The target was a MoaD/ThiS family protein from Lutispora.

Target sequence: MVKVRFFGMIRMKIKESSLEIEADSVSELLKKLPMMFAEIAPADLKNCIIYVNGTDIVKLKLYGTALKEGDEVQVFSPVAGG

Starting nanobody (VHH), numbered sequentially along the chain: QVQLVESVGGLVQPGDSLRLSCAASGPTSSILIMAWFRQVPGKEREFVSHISKYGATKYADSVEGRFTISRDSAKRTVYLQMNTLAPEDTAAYYCAAALRLRGLALRPEDFDSWGQGTLVTVSS

Predicted structure:
Amino acid sequence: MVKVRFFGMIRMKIKESSLEIEADSVSELLKKLPMMFAEIAPADLKNCIIYVNGTDIVKLKLYGTALKEGDEVQVFSPVAGG
Amino acid sequence: QVQLVESVGGLVQPGDSLRLSCAASGPTSSILIMAWFRQVPGKEREFVSHISKYGATKYADSVEGRFTISRDSAKRTVYLQMNTLAPEDTAAYYCAAALRLRGLALRPEDFDSWGQGTLVTVSS
Repeated sequence: MVKVRFFGMIRMKIKESSLEIEADSVSELLKKLPMMFAEIAPADLKNCIIYVNGTDIVKLKLYGTALKEGDEVQVFSPVAGG
Repeated sequence: QVQLVESVGGLVQPGDSLRLSCAASGPTSSILIMAWFRQVPGKEREFVSHISKYGATKYADSVEGRFTISRDSAKRTVYLQMNTLAPEDTAAYYCAAALRLRGLALRPEDFDSWGQGTLVTVSS
């Protein structure tokens, strides 16, 4: 299980600050979020800043970054308008 | 130890509607996804629809627009409203529950608990 923490607009759209979810990659994780929350569309995830265990995925393998049991993922969405 | 009990199915005519229900008992607050699958003898169980704890829904292409999945306010009972039924909808319908989100919750192996199944027959 991977622990996911939500920040910004995505956190405002859902009532959960965190979620435990099974995913082998960041890409898989992001595909699962719209499955769970009707308020989240894939477009809402498009420009999110994503950290895996404190490291920005731009310094890893981007959406192909592998995830394992116990990893923590932080998803920061920009607030609309600015 | 989630237990699932489907409503009685039925024999209907083409074009008819039928509503199935699935009552969950046990630690139901742990359920993340409830789903309907169906099975024709000699074939694998086929995904029909699912609904998440938070209200997101998914439908198989073959039923989208005709079937609607919903749940009650306590999230203990899931319904499948089946409209415009056709002979190809004849199958044993199974309710399923997942306590963890595995894959995309579209395959039978993604689910932890199953009902006994209920037969829906659409006559020719």

All structures and effects on binding described here came from computational prediction, not from laboratory measurement.

The first design changed binder Tyr54 to Phe in CDR2 and Ala105 to Gly in CDR3. Neither original residue had assignable contacts, because the starting nanobody could not be placed reliably on the target. What the pair did to predicted binding was strengthen it, and both substitutions were kept. Phe54 lay against target Glu16, Leu19, Met36 and Phe37, while Gly105 only grazed target Met35. The largely hydrophobic patch may suit a ring without a hydroxyl, although this comparison could not apportion the credit.

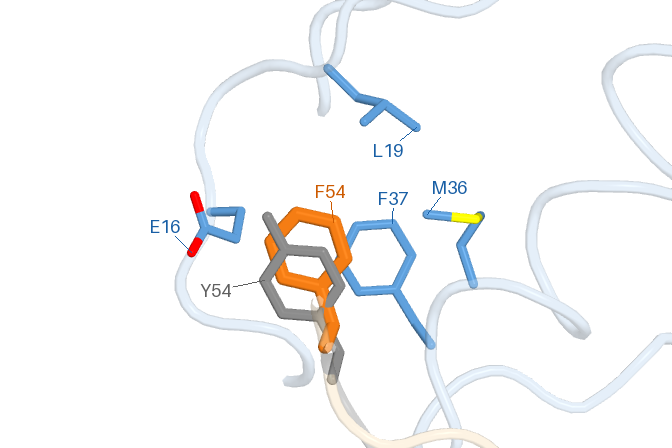
Binder Tyr54 to Phe beside target Glu16, Leu19, Met36 and Phe37, with the old side chain gray, the new one orange and target residues blue. Each close-up shows one of several predicted models, with close polar atoms joined by dashes; the text goes by what most predictions agree on, which may be fewer bonds.

The next design changed binder Leu32 to Thr in CDR1 and Gly103 to Phe in CDR3. Leu32 had rested on target Met36, and Gly103 had brushed target Glu28, Lys32 and Met35. Introducing both brought a steep decline in predicted binding. No reliable complex emerged, so lost hydrophobic contact at 32 and crowding at 103 remained only possible causes.

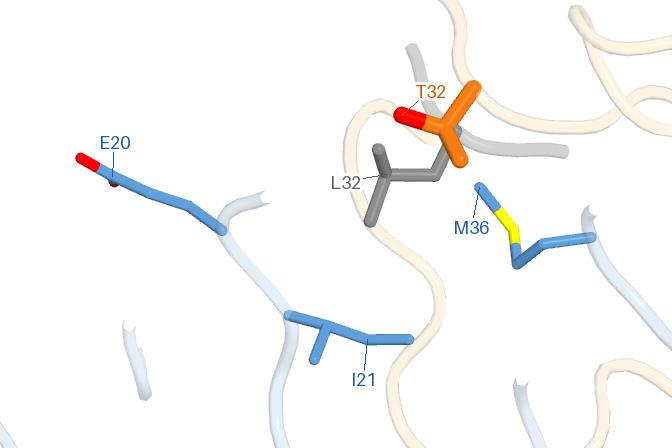
Binder Leu32 to Thr, with target Glu20, Ile21 and Met36.

Binder Ala56 to Arg altered a CDR2 residue that sat against target Met36, Phe37 and Ala38. The variant was predicted to bind much less strongly than the best design so far. It had no dependable placement, suggesting that a long, charged side chain could not be accommodated where a methyl group had fitted.

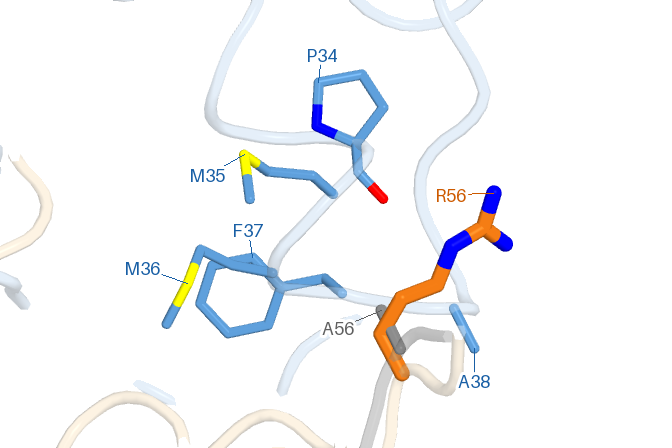
Binder Ala56 to Arg, with target Pro34 through Ala38.

Binder Ala56 to Leu replaced the same methyl group beside target Met36, Phe37 and Ala38. This variant was, in the model, a far worse binder than the best design so far. Its position on the target was also uncertain. Since leucine is uncharged and hydrophobic, size was the likelier problem shared by the two replacements.

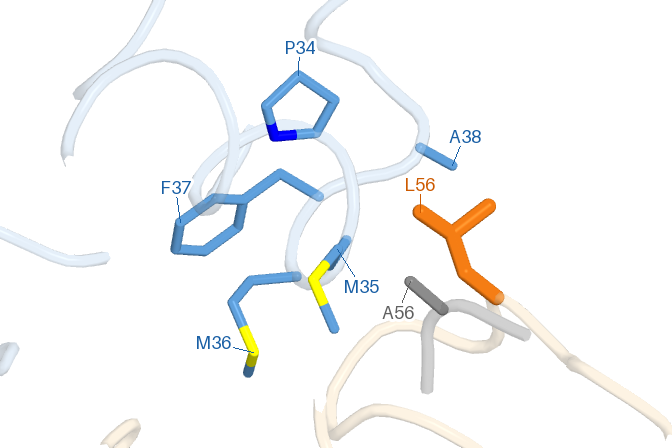
Binder Ala56 to Leu, with target Pro34 through Ala38.

Binder Leu32 to Ile reshaped a CDR1 side chain that touched target Met36. Relative to the best design so far, it seemed to disfavor complex formation in the prediction. Ile32 still reached Met36, but binder Ile33, Phe54 and Ala56 lost target Met36, Leu19 and Ala38, respectively, while binder Ala56 and Lys58 gained target Met35. Branching closer to the backbone may have shifted how both loops sat.

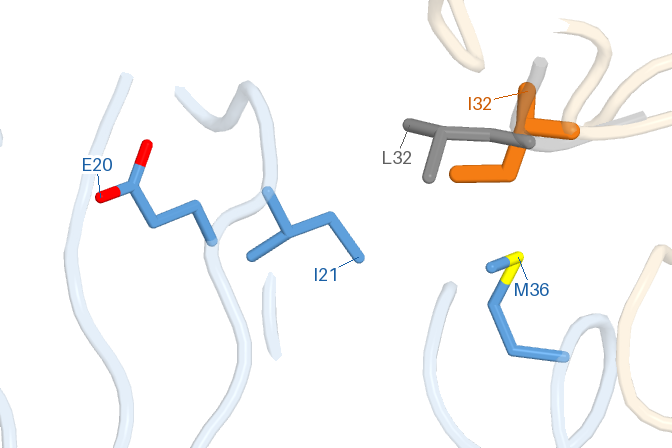
Binder Leu32 to Ile, with target Glu20, Ile21 and Met36.

Binder Leu104 to Phe changed a CDR3 residue lying on the helical target residues Lys31 and Met35. For predicted binding, the substitution was beneficial, and it was carried forward. Phe104 retained both contacts and added target Lys32. The broader ring probably covered more of the methionine and the nonpolar stems of the lysines, which offer packing surface despite their charged tips.

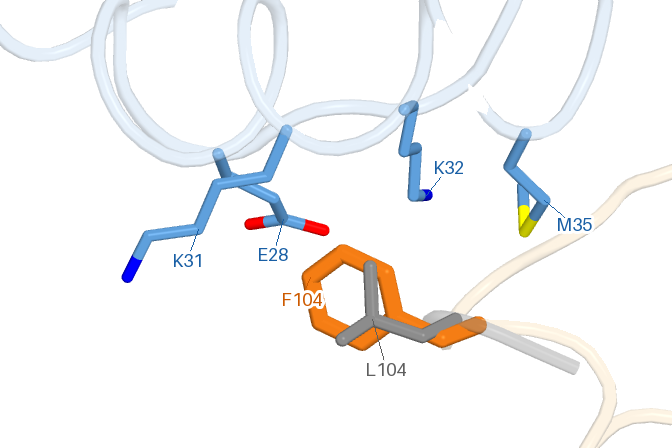
Binder Leu104 to Phe, with target Glu28, Lys31, Lys32 and Met35.

Binder Leu32 to Ile was then combined with Gly103 to Pro. Leu32 had touched target Met36, and the Gly103 backbone by now formed a hydrogen bond to target Lys32. What the pair did to modelled binding was weaken it greatly, leaving no credible arrangement of the complex. Proline restricts the backbone and lacks an amide hydrogen, so it may have distorted CDR3, but Ile32 had already been unfavorable alone.

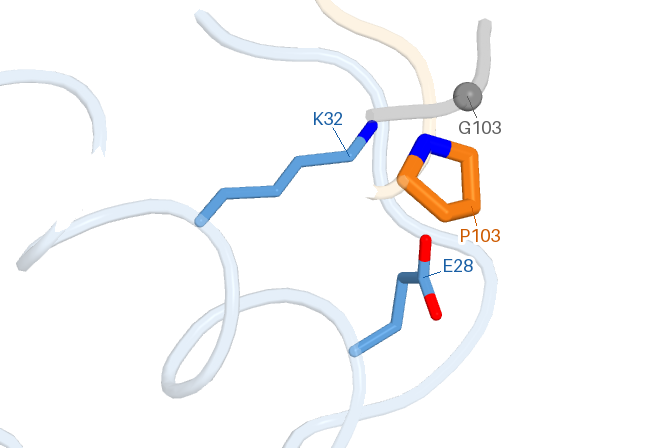
Binder Gly103 to Pro, with target Glu28 and Lys32.

Another design changed binder Phe54 to Tyr and Phe104 to Leu, restoring both starting residues. Phe54 had contacted target Glu16, Leu19, Met36 and Phe37, and Phe104 had contacted target Lys31, Lys32 and Met35. Introducing these reversions gave a large drop in computed binding. Tyr54 kept the same neighbors, but Leu104 no longer reached Lys32. The hydrogen bond from binder Gly103 to target Lys32 disappeared, and target Met36 lost binder Ile33 while gaining binder Leu101. The result supported the phenylalanines as a pair without isolating the cost of the hydroxyl.

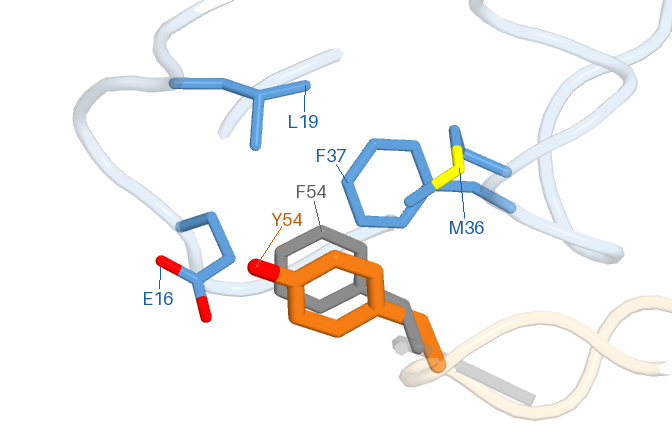
Binder Phe54 to Tyr, with target Glu16, Leu19, Met36 and Phe37.

Binder Leu101 to Gly changed a CDR3 residue that leaned on target Met35 and hydrogen bonded through its backbone to target Lys32. The variant was predicted to bind far more strongly than the best design so far, and took its place. Gly101 gave up the Met35 contact but kept the hydrogen bond. Elsewhere, binder Leu32 reached target Ile21, and binder Arg100 formed a backbone-to-backbone hydrogen bond with target Glu22. Less bulk, or greater backbone freedom, probably let the loop settle closer to the target.

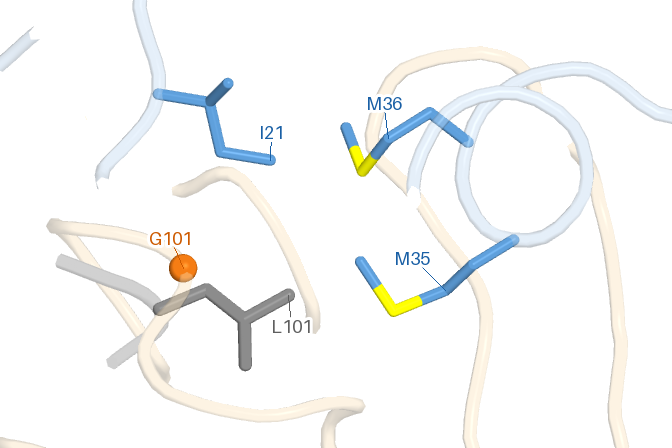
Binder Leu101 to Gly, with target Ile21, Met35 and Met36.

Binder Leu32 to Trp enlarged the CDR1 side chain that now touched target Ile21 and Met36. The variant was a much poorer predicted binder than the best design so far. Trp32 met target Leu19, Glu20 and Met36 but not Ile21. Binder Ile33, Phe54 and Arg100 lost target Met35, Leu19 and Met1, respectively, although binder Leu106 picked up Met35. The indole apparently made room for itself at the expense of contacts in all three loops.

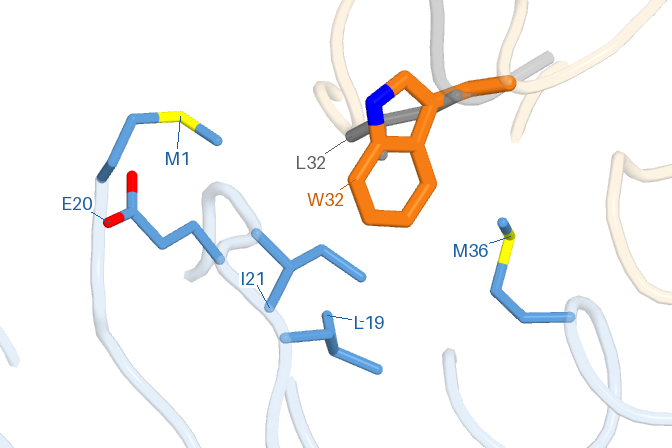
Binder Leu32 to Trp, with target Met1, Leu19, Glu20, Ile21 and Met36.

Binder Gly101 to Thr added a side chain to a residue whose backbone bonded to target Lys32. Relative to the best design so far, it appeared to disfavor the modelled complex strongly. Thr101 kept that bond, touched target Ile21 and hydrogen bonded to the backbone of target Glu22. However, binder Leu32 lost target Ile21 and Met36, and binder Ile33 also lost Met36. The local gains were probably outweighed by displaced CDR1 packing.

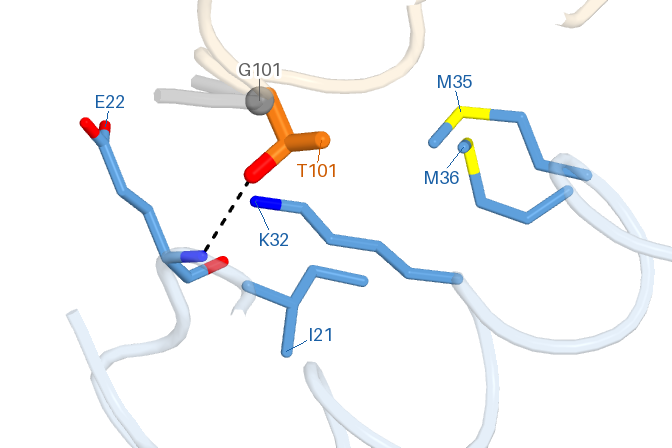
Binder Gly101 to Thr, with target Ile21, Glu22, Lys32, Met35 and Met36.

Binder Arg100 to Trp and Arg102 to Asn were made together in CDR3. Arg100 had lain against target Met1 and Glu22, bonded to the Glu22 backbone and formed salt bridges with target Glu22 and Glu69; Arg102 had also touched Glu22. For predicted binding, the pair was very harmful. Trp100 preserved the Met1 contact and the backbone bond but not the salt bridges, Asn102 only skimmed target Glu22 and Lys32, and binder Ile33 lost target Met35. Removing positive charge beside the acidic residues was a plausible cause, though neither substitution was tested alone.

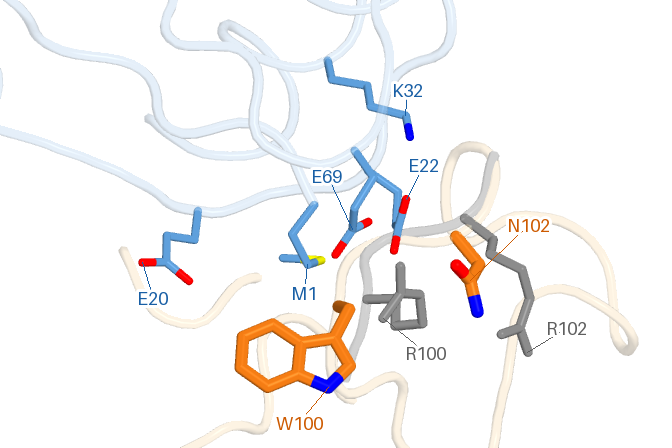
Binder Arg100 to Trp and Arg102 to Asn, with target Met1, Glu20, Glu22, Lys32 and Glu69.

Binder Phe54 to Lys was paired with Arg100 to Tyr. Phe54 had covered target Glu16, Leu19, Met36 and Phe37, while Arg100 had engaged target Met1, Glu22 and Glu69. What these substitutions did to expected binding was weaken it sharply. The nanobody could no longer be positioned with confidence, perhaps because a charge entered a mostly hydrophobic patch just as the salt bridges were removed.

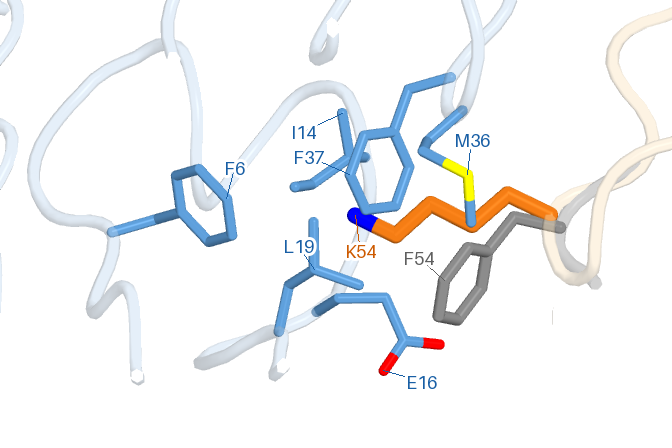
Binder Phe54 to Lys, with the variant laid onto the earlier design's pose near target Phe6, Ile14, Glu16, Leu19, Met36 and Phe37.

Binder Ile33 to Leu in CDR1 accompanied Ala56 to His in CDR2. Ile33 had rested on target Met35 and Met36, and Ala56 on target Met36, Phe37 and Ala38. Introducing both produced a marked fall in predicted binding, with no trustworthy structure to inspect. The outcome fitted the earlier intolerance of larger residues at 56, but the contribution of Leu33 was unknown.

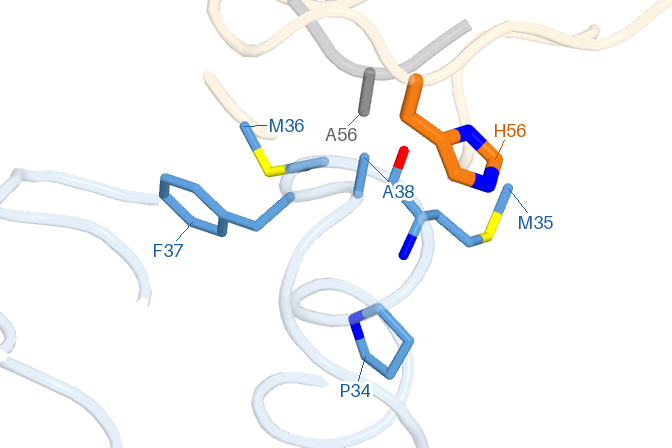
Binder Ala56 to His, with target Pro34 through Ala38.

Binder Phe54 to Tyr was next combined with Gly101 to Leu. The Phe54 ring had touched target Glu16, Leu19, Met36 and Phe37, and the Gly101 backbone had bonded to target Lys32. The variant was computed to bind much more weakly than the best design so far. Tyr54 retained only Met36 and Phe37. Leu101 kept the bond and pressed against target Lys32, Met35 and Met36, but binder Leu32 lost target Ile21, and binder Arg100 lost target Met1 and its backbone bond to target Glu22. The contacts that had arrived with Gly101 thus vanished, consistent with a side chain here obstructing the fit, although Tyr54 may have contributed.

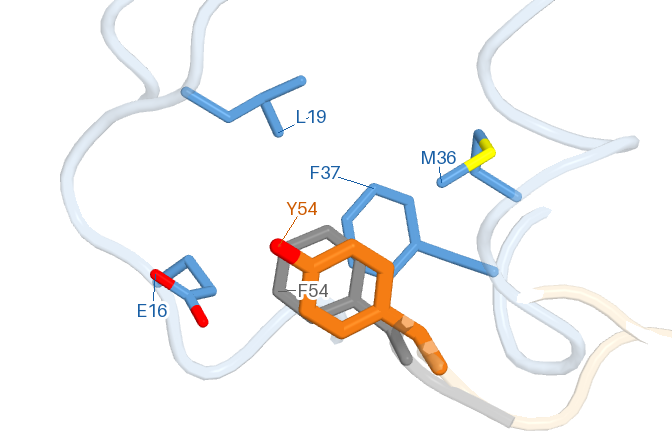
Binder Phe54 to Tyr, with target Glu16, Leu19, Met36 and Phe37.

Binder Ser52 to Met replaced a CDR2 residue that touched target Met36 and hydrogen bonded to its backbone. The variant was a far worse predicted binder than the best design so far. Met52 contacted target Met35 and Met36 but lacked the hydrogen bond. Binder Ile33 lost both target methionines, and binder Ala56 lost Met36. The longer side chain probably displaced its neighbors while also removing a polar anchor.

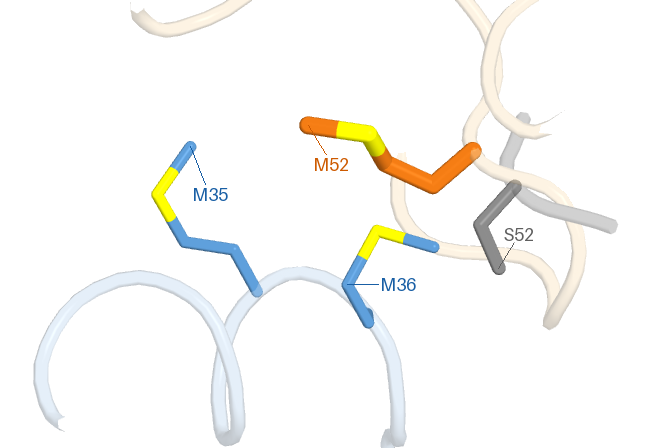
Binder Ser52 to Met, with target Met35 and Met36.

Binder Lys53 to Arg and Phe54 to His changed adjacent CDR2 residues. Lys53 had made only glancing contact with target Met36, whereas Phe54 had lain on target Glu16, Leu19, Met36 and Phe37. Relative to the best design so far, the pair seemed to disfavor predicted complex formation. Arg53 lightly brushed Leu19 and Met36, and His54 kept the ring's contacts except Leu19. The smaller, more polar imidazole may have covered the patch less well, though its effect was not separated from that of Arg53.

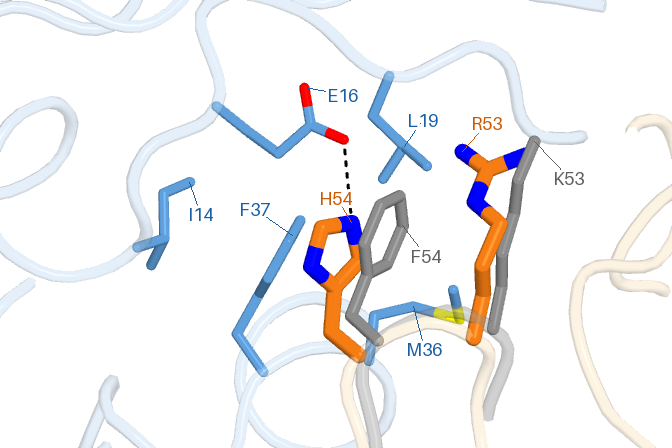
Binder Phe54 to His and Lys53 to Arg, with target Ile14, Glu16, Leu19, Met36 and Phe37.

The best design overall carried Tyr54 to Phe, Leu101 to Gly, Leu104 to Phe and Ala105 to Gly. It was predicted to bind far better than the starting nanobody, and its interface was modelled with confidence.

Final sequence: QVQLVESVGGLVQPGDSLRLSCAASGPTSSILIMAWFRQVPGKEREFVSHISKFGATKYADSVEGRFTISRDSAKRTVYLQMNTLAPEDTAAYYCAAALRGRGFGLRPEDFDSWGQGTLVTVSS

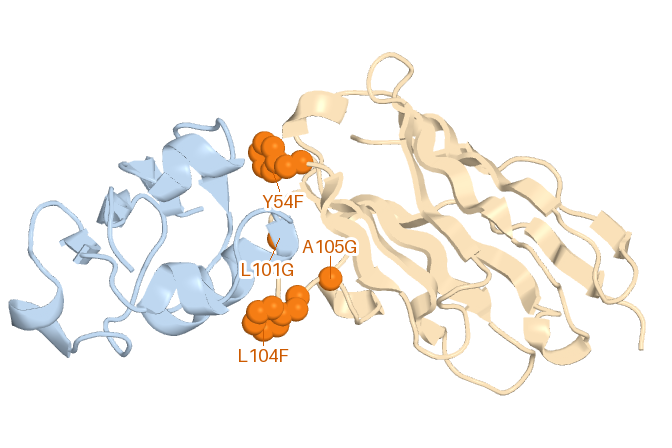
The whole final complex, with the target pale blue, the binder pale orange and side chains that differ from the start as orange spheres.

Taken together, the predictions favored a binder fitted closely around target Met35, Met36 and Phe37. In CDR1, this meant aliphatic Leu32 and Ile33, with leucine preferred at 32 to isoleucine or tryptophan. In CDR2, it meant a small hydrogen-bonding Ser52, a nonpolar aromatic Phe54 and a compact Ala56. In CDR3, the favored design had positively charged Arg100 facing target Glu22 and Glu69, Arg102 beside target Glu22, glycines at 101 and 103 with backbones bonded to target Lys32, and aromatic Phe104 on the target helix. Support was firmest at binder positions 32, 52, 56, 101 and 104, which were varied singly. The predictions disfavored added bulk at 32, 52, 56 and 101 and, less certainly, polar residues at 54, replacement of Gly103 and loss of the CDR3 arginines. New contacts at one position tended not to pay when they cost neighboring residues their packing.